# Recognition of MRC1 by a Helical Minibinder

A tyrosine, able both to pack and to hydrogen bond, stands beside a tryptophan on a helix of the target, MRC1 from *Bugula neritina*. An 82-residue minibinder was varied against this protein, and each mutant was compared with the reference, meaning the best design up to that point. All structures and binding effects described here were computed, and none was measured.

Target sequence: MISVKTSQGLDWTFTECFDSCGSGDWTRHGNTCYKIVREPISSWKVAQGLCLDLGGYLATPSELAEVYWLKGFRSHHKSLRGGWLWMGGYKKNGQWLWKERFTDSAIDHDDWAKGQPYIDPAHNCLLMFGDGSEGWKLDPVEQWFRWGAGNCDATLGFICQKEIEIK

Starting binder: QSIFFFFFFFKFVISDKNLSDDQKRSIIESFFEEIEDEDVPEEEKEFFRAMRDRFLKNPSDFFKNFPTIFLELFFDFFFSLR

Predicted starting complex, target first:
Amino acid sequence: MISVKTSQGLDWTFTECFDSCGSGDWTRHGNTCYKIVREPISSWKVAQGLCLDLGGYLATPSELAEVYWLKGFRSHHKSLRGGWLWMGGYKKNGQWLWKERFTDSAIDHDDWAKGQPYIDPAHNCLLMFGDGSEGWKLDPVEQWFRWGAGNCDATLGFICQKEIEIK
Amino acid sequence: QSIFFFFFFFKFVISDKNLSDDQKRSIIESFFEEIEDEDVPEEEKEFFRAMRDRFLKNPSDFFKNFPTIFLELFFDFFFSLR
């Protein structure tokens, strides 16, 4: 346990600085907390609203390392592997963007599955595929958890993220 | 966080044919830097430091033999203290 004092007398411990995802079954990676919500299955817009109610927003894994971290996380937790999940990507004026809390940002590092994104006027929201287990059999591992374009009105589980809480 | 969660992370990175060798190295190096700052038990940090040392010594061997290297270090650190 490491304590740090400031010139204003503020004390905080090393643990308090690094472990605050708050309550609610969030999982921390670095400065980001993630939460997978399997119920209720929701449209993309409703899912975004539910993440906002939880203090976050739909996940926007903008760094390549975060993309692969999420793959490991889902793969390790068997109950989290099977479903397709909304993330915070959407298509606007022909361009895929991350919808962050207050702004959009370009998607610089992507992980589209083979044949994705499906090019169609109705498929404008970004989802993460599962491992194939909710179908007939597991997909090849190299295809697990890659991205696809979905109809934004489809109801799916979803991934929320938020930044760590610093007090 | 199970140590085996990180096994899958490394497996996805190393086996991904869409990543260049430079991208794979960059992701793995970033992970080793991050784990030092995480609130993770010191014995787990020592395990990852040993893994980092194997990676830095011979990256090609690390990529080729990753499952074996992981298991060797796992048993060394969690069934026999160094």

The starting binder served as the first reference, although it could not be placed on the target with confidence.

## Mutant 1

For binding to the target, Phe4 to Tyr, Phe8 to His and Phe12 to Leu were together predicted to be harmful. All three lay in the binder's first helix. Neither design had a reliable pose, so contacts could not explain the decline.

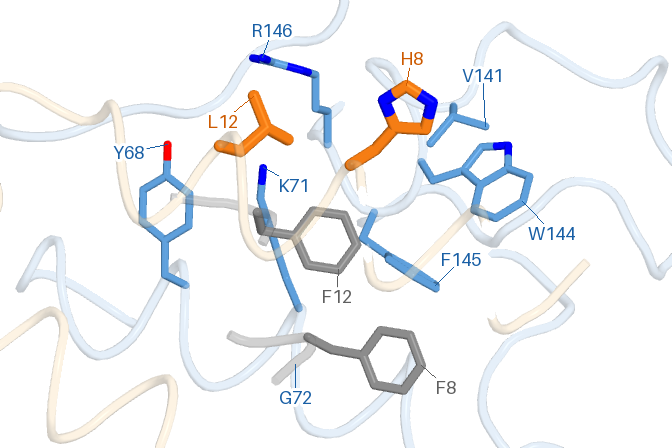
Phe12 to Leu and Phe8 to His near target Tyr68, Lys71 and Trp144, with old side chains gray, new ones orange and target residues blue. Throughout, dashed lines are the polar contacts of just the one model drawn; the description keeps to bonds found in a majority of the models.

## Mutant 2

Once Phe5 to Ile was in the sequence, predicted affinity was higher. The binder now took a defined position, with Ile5 of its first helix resting against target Trp69, Gly72, Phe73 and His76. A compact, branched hydrocarbon probably fitted among those rings better than another ring did. This mutant became the reference.

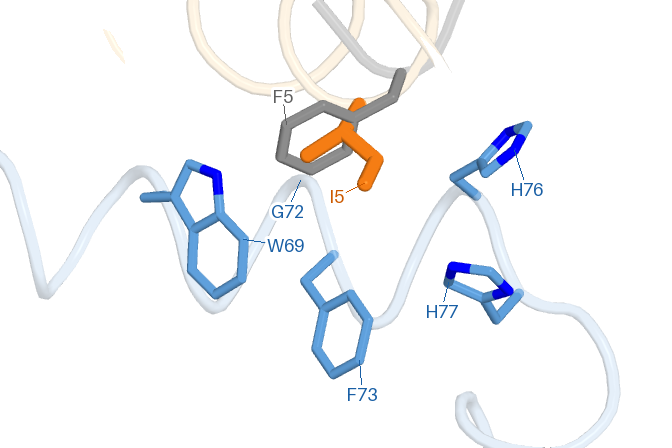
Phe5 to Ile beside target Trp69, Gly72, Phe73 and His76.

## Mutant 3

The model estimated that Phe4 to Val with Glu34 to Gln boosted binding. Val4 packed against target His76, which the phenylalanine had only grazed, although binder Ser2 lost its hold on that histidine. In the second helix, Gln34 brushed target His29, Gly30 and Glu66, where glutamate had made no lasting contact. Either substitution could have been responsible, and both were kept.

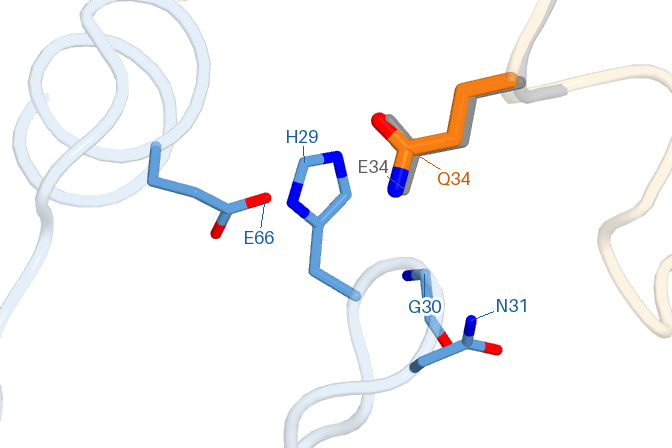
Glu34 to Gln near target His29, Gly30 and Glu66.

## Mutant 4

The computed affinity conferred by Phe12 to Ile and Asp16 to Leu trailed far behind that of the reference. Phe12 had lain against target Tyr68, Lys71, Trp144 and Phe145. Asp16, in the following loop, had hydrogen bonded to target Tyr68 and formed a salt bridge with target Arg146, neither of which leucine can do. No dependable pose remained, and the pair was discarded.

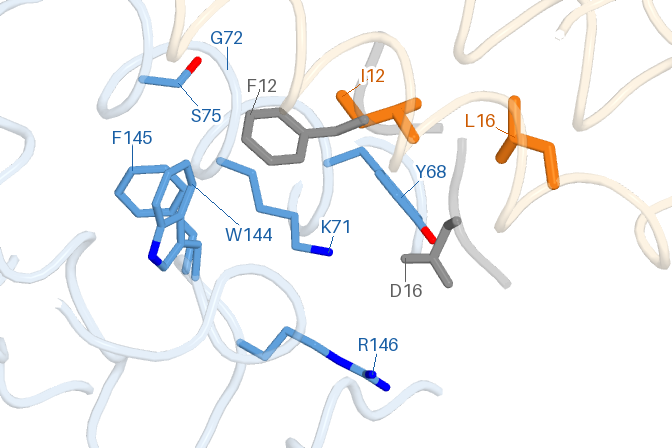
Phe12 to Ile and Asp16 to Leu with target Tyr68, Trp144, Phe145 and Arg146.

## Mutant 5

For binding, Gln1 to Trp with Leu19 to Met was predicted to be very harmful. In the reference, the terminal Gln1 hydrogen bonded to the backbone of target Arg28, and the loop residue Leu19 leaned on target Tyr68. The mutant's placement was uncertain, leaving the cause unresolved, and the reference stood.

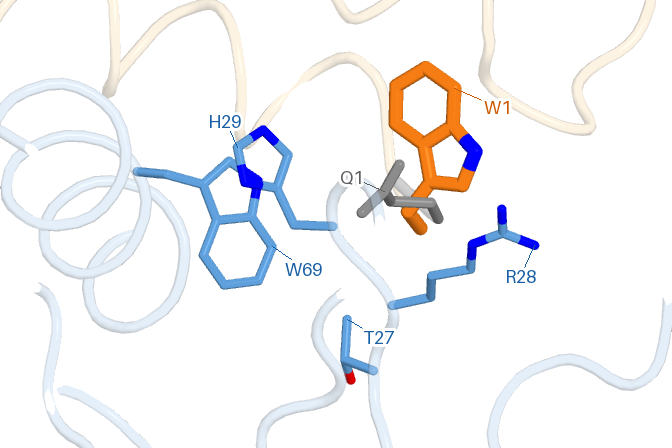
Gln1 to Trp, overlaid on the earlier pose, near target Thr27, Arg28 and His29.

## Mutant 6

With Gln1 to Pro and Leu19 to Glu in place, expected affinity was much lower. Proline lacks the amide side chain that could reach target Arg28, and glutamate would put a charge where leucine had covered target Tyr68. Either might explain why no clear pose emerged. Neither was retained.

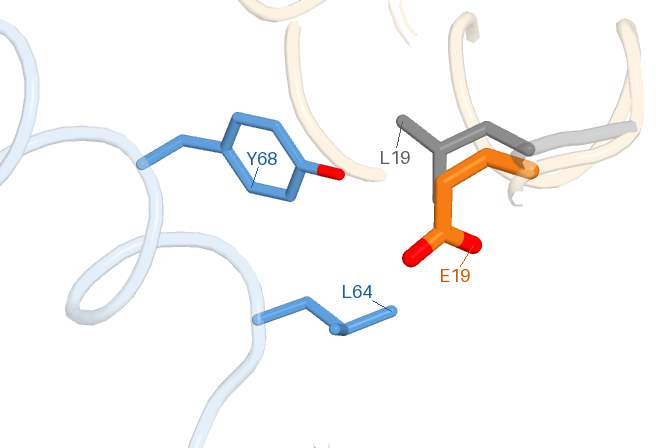
Leu19 to Glu, overlaid on the earlier pose, beside target Leu64 and Tyr68.

## Mutant 7

The model estimated that Ile5 to Gln greatly diminished binding. Glutamine still reached target Phe73 and His76 but lost isoleucine's contacts with target Trp69 and Gly72. A polar amide was presumably a poor match for this largely aromatic patch, and Ile5 stayed.

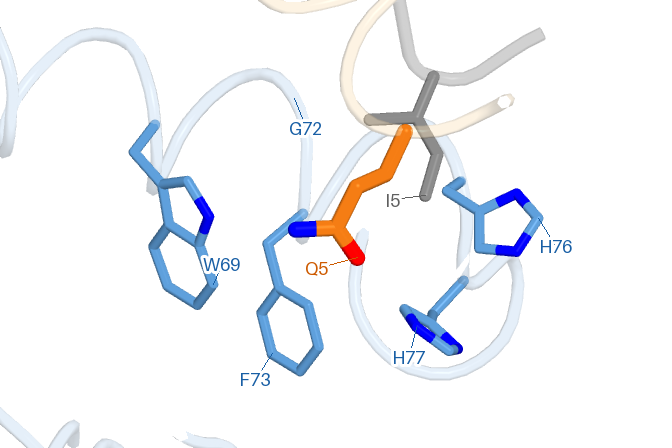
Ile5 to Gln among target Trp69, Gly72, Phe73 and His76.

## Mutant 8

The affinity predicted for Val13 to Pro fell far short of the reference's. Val13 had touched target Tyr68 from the first helix, whereas the mutant could not be positioned reliably. Proline cannot donate a backbone hydrogen bond and may have distorted the helix. It was rejected.

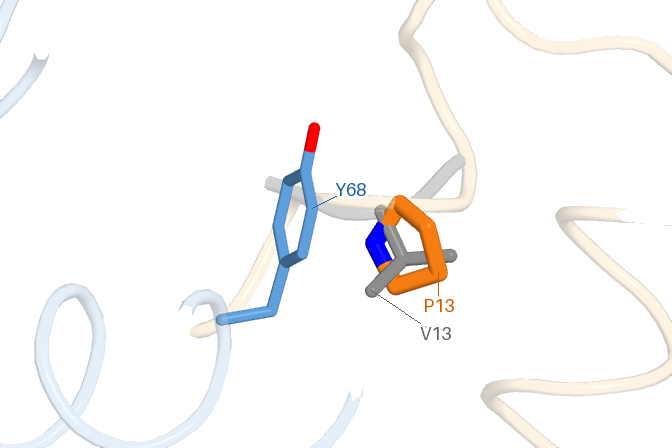
Val13 to Pro, overlaid on the earlier pose, next to target Tyr68.

## Mutant 9

For binding to the target, Phe12 to Gln, Asp16 to Val and Ile27 to Tyr were computed to be severely damaging. The aromatic ring and carboxylate removed in mutant 4 were again missing. A bulky ring also replaced Ile27, which had met target Leu64, Ala65 and Tyr68 from the second helix. No trustworthy pose was found, and the three were dropped with their effects unseparated.

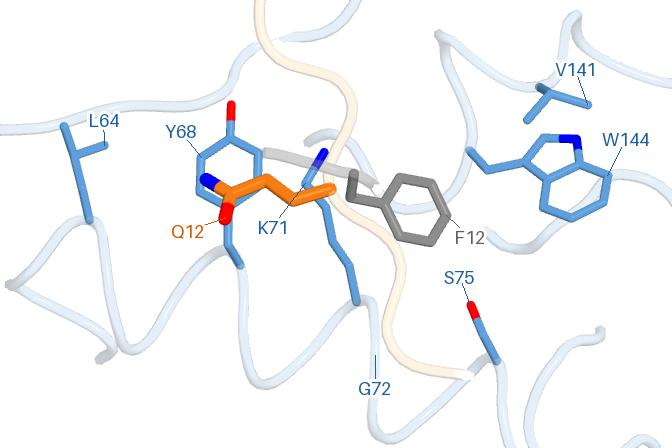
Phe12 to Gln, overlaid on the earlier pose, near target Tyr68, Lys71 and Trp144.

## Mutant 10

Once Phe9 to Tyr was introduced, modelled affinity was lower. This first-helix ring kept its contacts with target Tyr68 and Trp69 and added target Ala65. However, binder Ile27 lost that alanine, and binder Glu38 lost its hydrogen bond to the backbone of target Gly30. The extra hydroxyl may have crowded a nonpolar surface, and phenylalanine was retained.

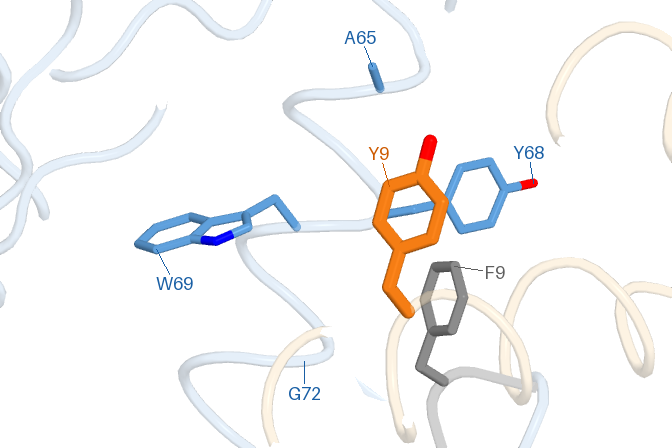
Phe9 to Tyr against target Ala65, Tyr68 and Trp69.

## Mutant 11

By the model's estimate, Ile5 to Asn sharply weakened binding. The pose that had set isoleucine against target Trp69 and Phe73 gave way to an uncertain placement. Like the glutamine result, this suggested that the position needed a hydrocarbon, and the reference was unchanged.

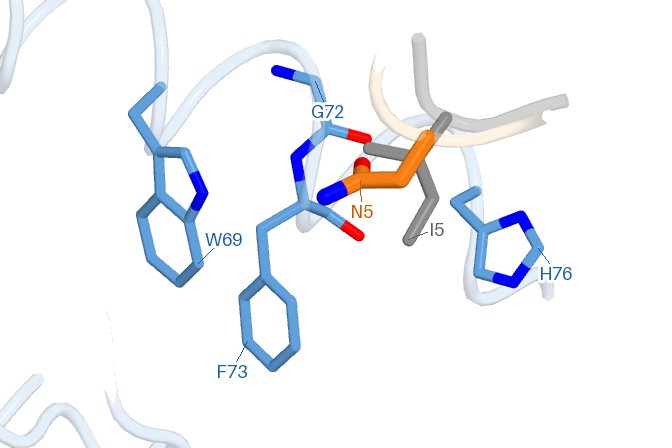
Ile5 to Asn with target Trp69, Gly72, Phe73 and His76.

## Mutant 12

The affinity expected from Lys17 to Gln and Leu19 to Phe lay far below that of the reference. In this binder loop, Lys17 had only skimmed target Glu142, while Leu19 had rested on target Tyr68. A rigid ring may have fitted poorly there, but the mutant offered no credible pose to check. Both substitutions were abandoned.

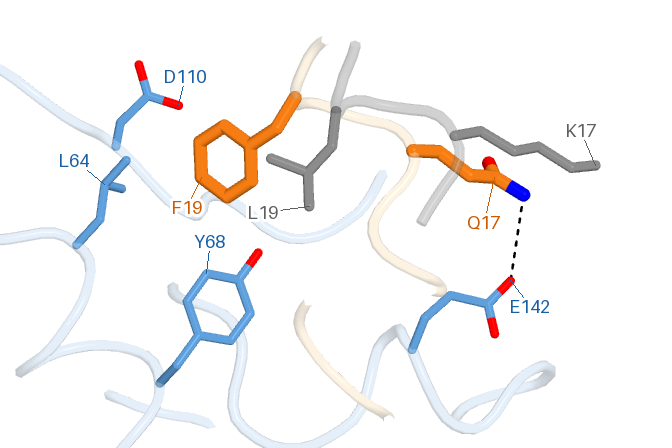
Leu19 to Phe and Lys17 to Gln near target Leu64, Tyr68 and Glu142.

## Mutant 13

For binding, Ile27 to Val, Ser30 to Lys and Phe31 to Glu were predicted to be highly beneficial. Two second-helix positions that had lacked steady partners now found them: Lys30 formed a salt bridge with target Glu63, and Glu31 packed against and hydrogen bonded to target His29. Val27 kept target Leu64 and Ala65 but released Tyr68, while binder Phe9 also reached the alanine. The new polar pairs plausibly helped, though no substitution was tested alone. All three entered the reference.

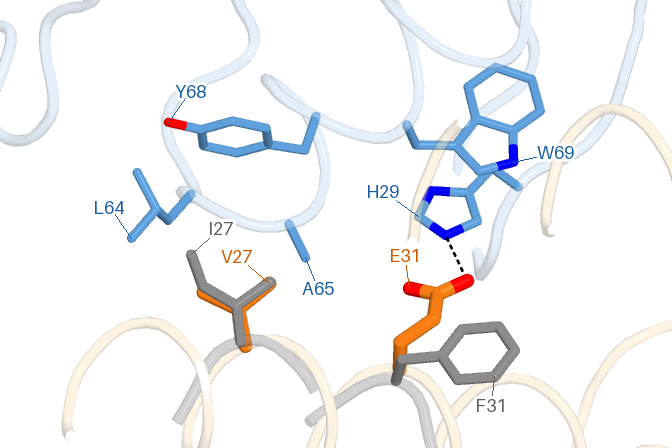
Ile27 to Val and Phe31 to Glu with target His29, Leu64, Ala65 and Tyr68.

## Mutant 14

With Val27 to Met and Glu38 to His in the sequence, computed affinity was lower. Methionine traded target Ala65 for Tyr68, and His38, in a loop, preserved the hydrogen bond to the backbone of target Gly30. Binder Phe6 and Gln34 lost their packing against target Trp69 and Gly30, respectively. This loosening may explain the decline, and neither substitution was kept.

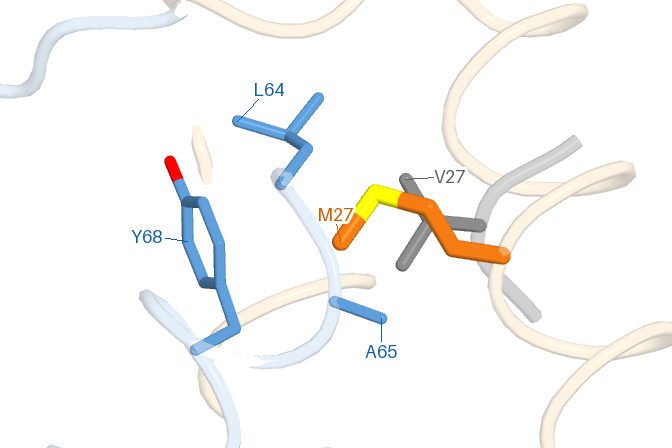
Val27 to Met beside target Leu64, Ala65 and Tyr68.

## Mutant 15

The model estimated that Lys17 to Pro with Phe63 to Leu strengthened binding. Neither new residue steadily touched the target, and lysine's faint contact with target Glu142 disappeared. Elsewhere, binder Glu38 and Asp39 gained salt bridges with target Arg28, and Asp39 hydrogen bonded to target Ser20. The effect was presumably indirect, perhaps through a stiffer loop or a repacked fourth helix. Both substitutions were carried forward.

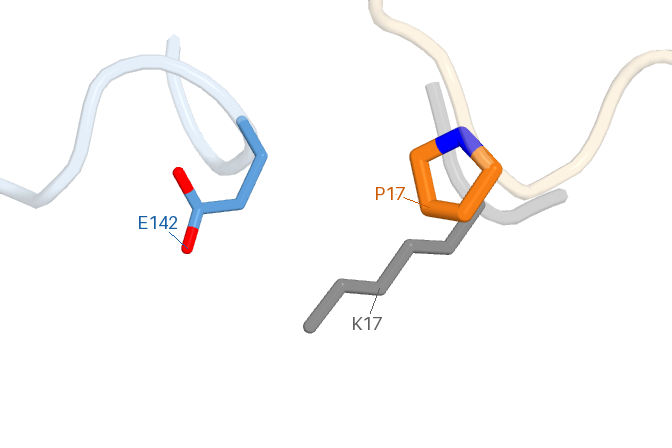
Lys17 to Pro near target Glu142.

## Mutant 16

The predicted affinity conferred by Leu19 to Tyr trailed that of the reference. Both side chains met target Leu64 and Tyr68, so local contacts did not explain the difference. Farther away, binder Glu38 and Asp39 lost their new links to target Arg28 and Ser20, which may have contributed. Leucine remained.

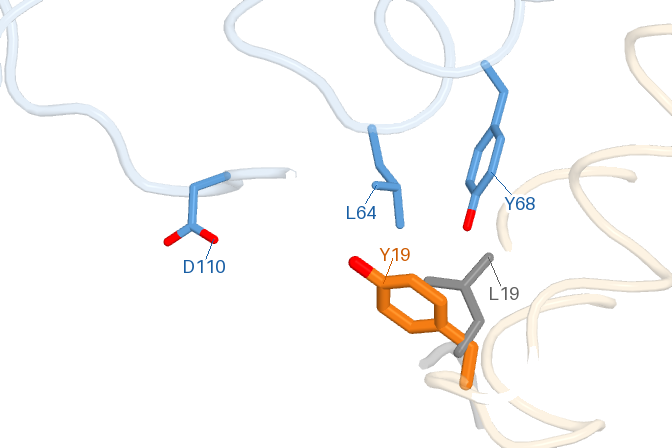
Leu19 to Tyr beside target Leu64 and Tyr68.

## Mutant 17

For binding to the target, Phe6 to Met with Asp39 to Tyr was predicted to be strongly detrimental. Phe6, in the first helix, had packed against target His29 and Trp69, but methionine merely grazed the tryptophan. Tyr39 gave up the salt bridge to target Arg28 and the hydrogen bond to target Ser20. The binder shifted, losing further hydrogen bonds to target Arg28 and Gly30. Gains elsewhere, including a renewed bridge from binder Lys30 to target Glu63, apparently did not compensate, and the pair was rejected.

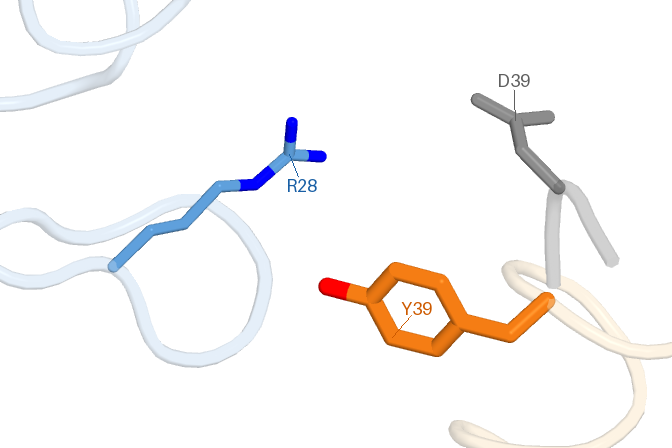
Asp39 to Tyr near target Arg28, with the old binder overlaid on the new pose.

## Mutant 18

Once Phe9 to Met was in the sequence, predicted affinity was essentially unchanged. Methionine covered target Ala65, Tyr68 and Trp69 as the ring had, although binder Leu19, Glu38 and Asp39 lost some contact. Considered alongside the tyrosine result, this suggested that nonpolar bulk mattered more here than aromaticity. The reference kept Phe9.

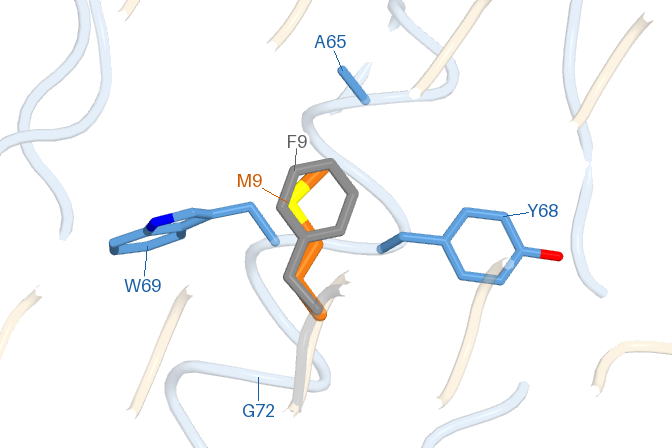
Phe9 to Met against target Ala65, Tyr68 and Trp69.

## What the target asked of a binder

The best design overall was mutant 15, which included the substitutions of mutants 2, 3 and 13 and was predicted to bind far better than the start.

Final binder: QSIVIFFFFFKFVISDPNLSDDQKRSVIEKEFEQIEDEDVPEEEKEFFRAMRDRFLKNPSDFLKNFPTIFLELFFDFFFSLR

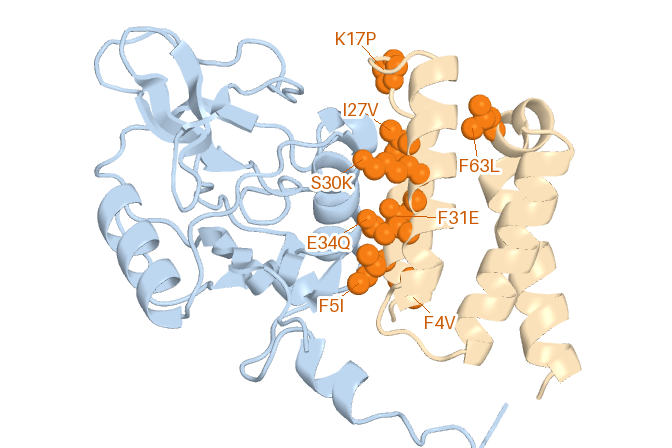
The final complex, with the target pale blue, the binder pale orange and side chains that differ from the start as orange spheres.

The predictions favored a nonpolar face laid along the target helix bearing Tyr68 and Trp69. Binder position 5 did best with isoleucine, and position 9 accepted phenylalanine or methionine. Binder Val4, Phe6, Phe8, Val13, Leu19 and Val27 extended this face, and Phe12 reached target Trp144 and Phe145.

Polar partners flanked the core. Binder Asp16 engaged target Tyr68 and Arg146, binder Glu31 and Gln34 hydrogen bonded to target His29, and binder Glu38 and Asp39 paired with target Arg28. These positions changed only in combination with others, so their individual worth remained inferred.

The predictions disfavored phenylalanine or polar amides at binder position 5, tyrosine at 9 or 19, and proline in the helix at 13. Less certainly, they argued against bulkier residues at 27 and against giving up the rings at 6 and 12 or the carboxylates at 16 and 39.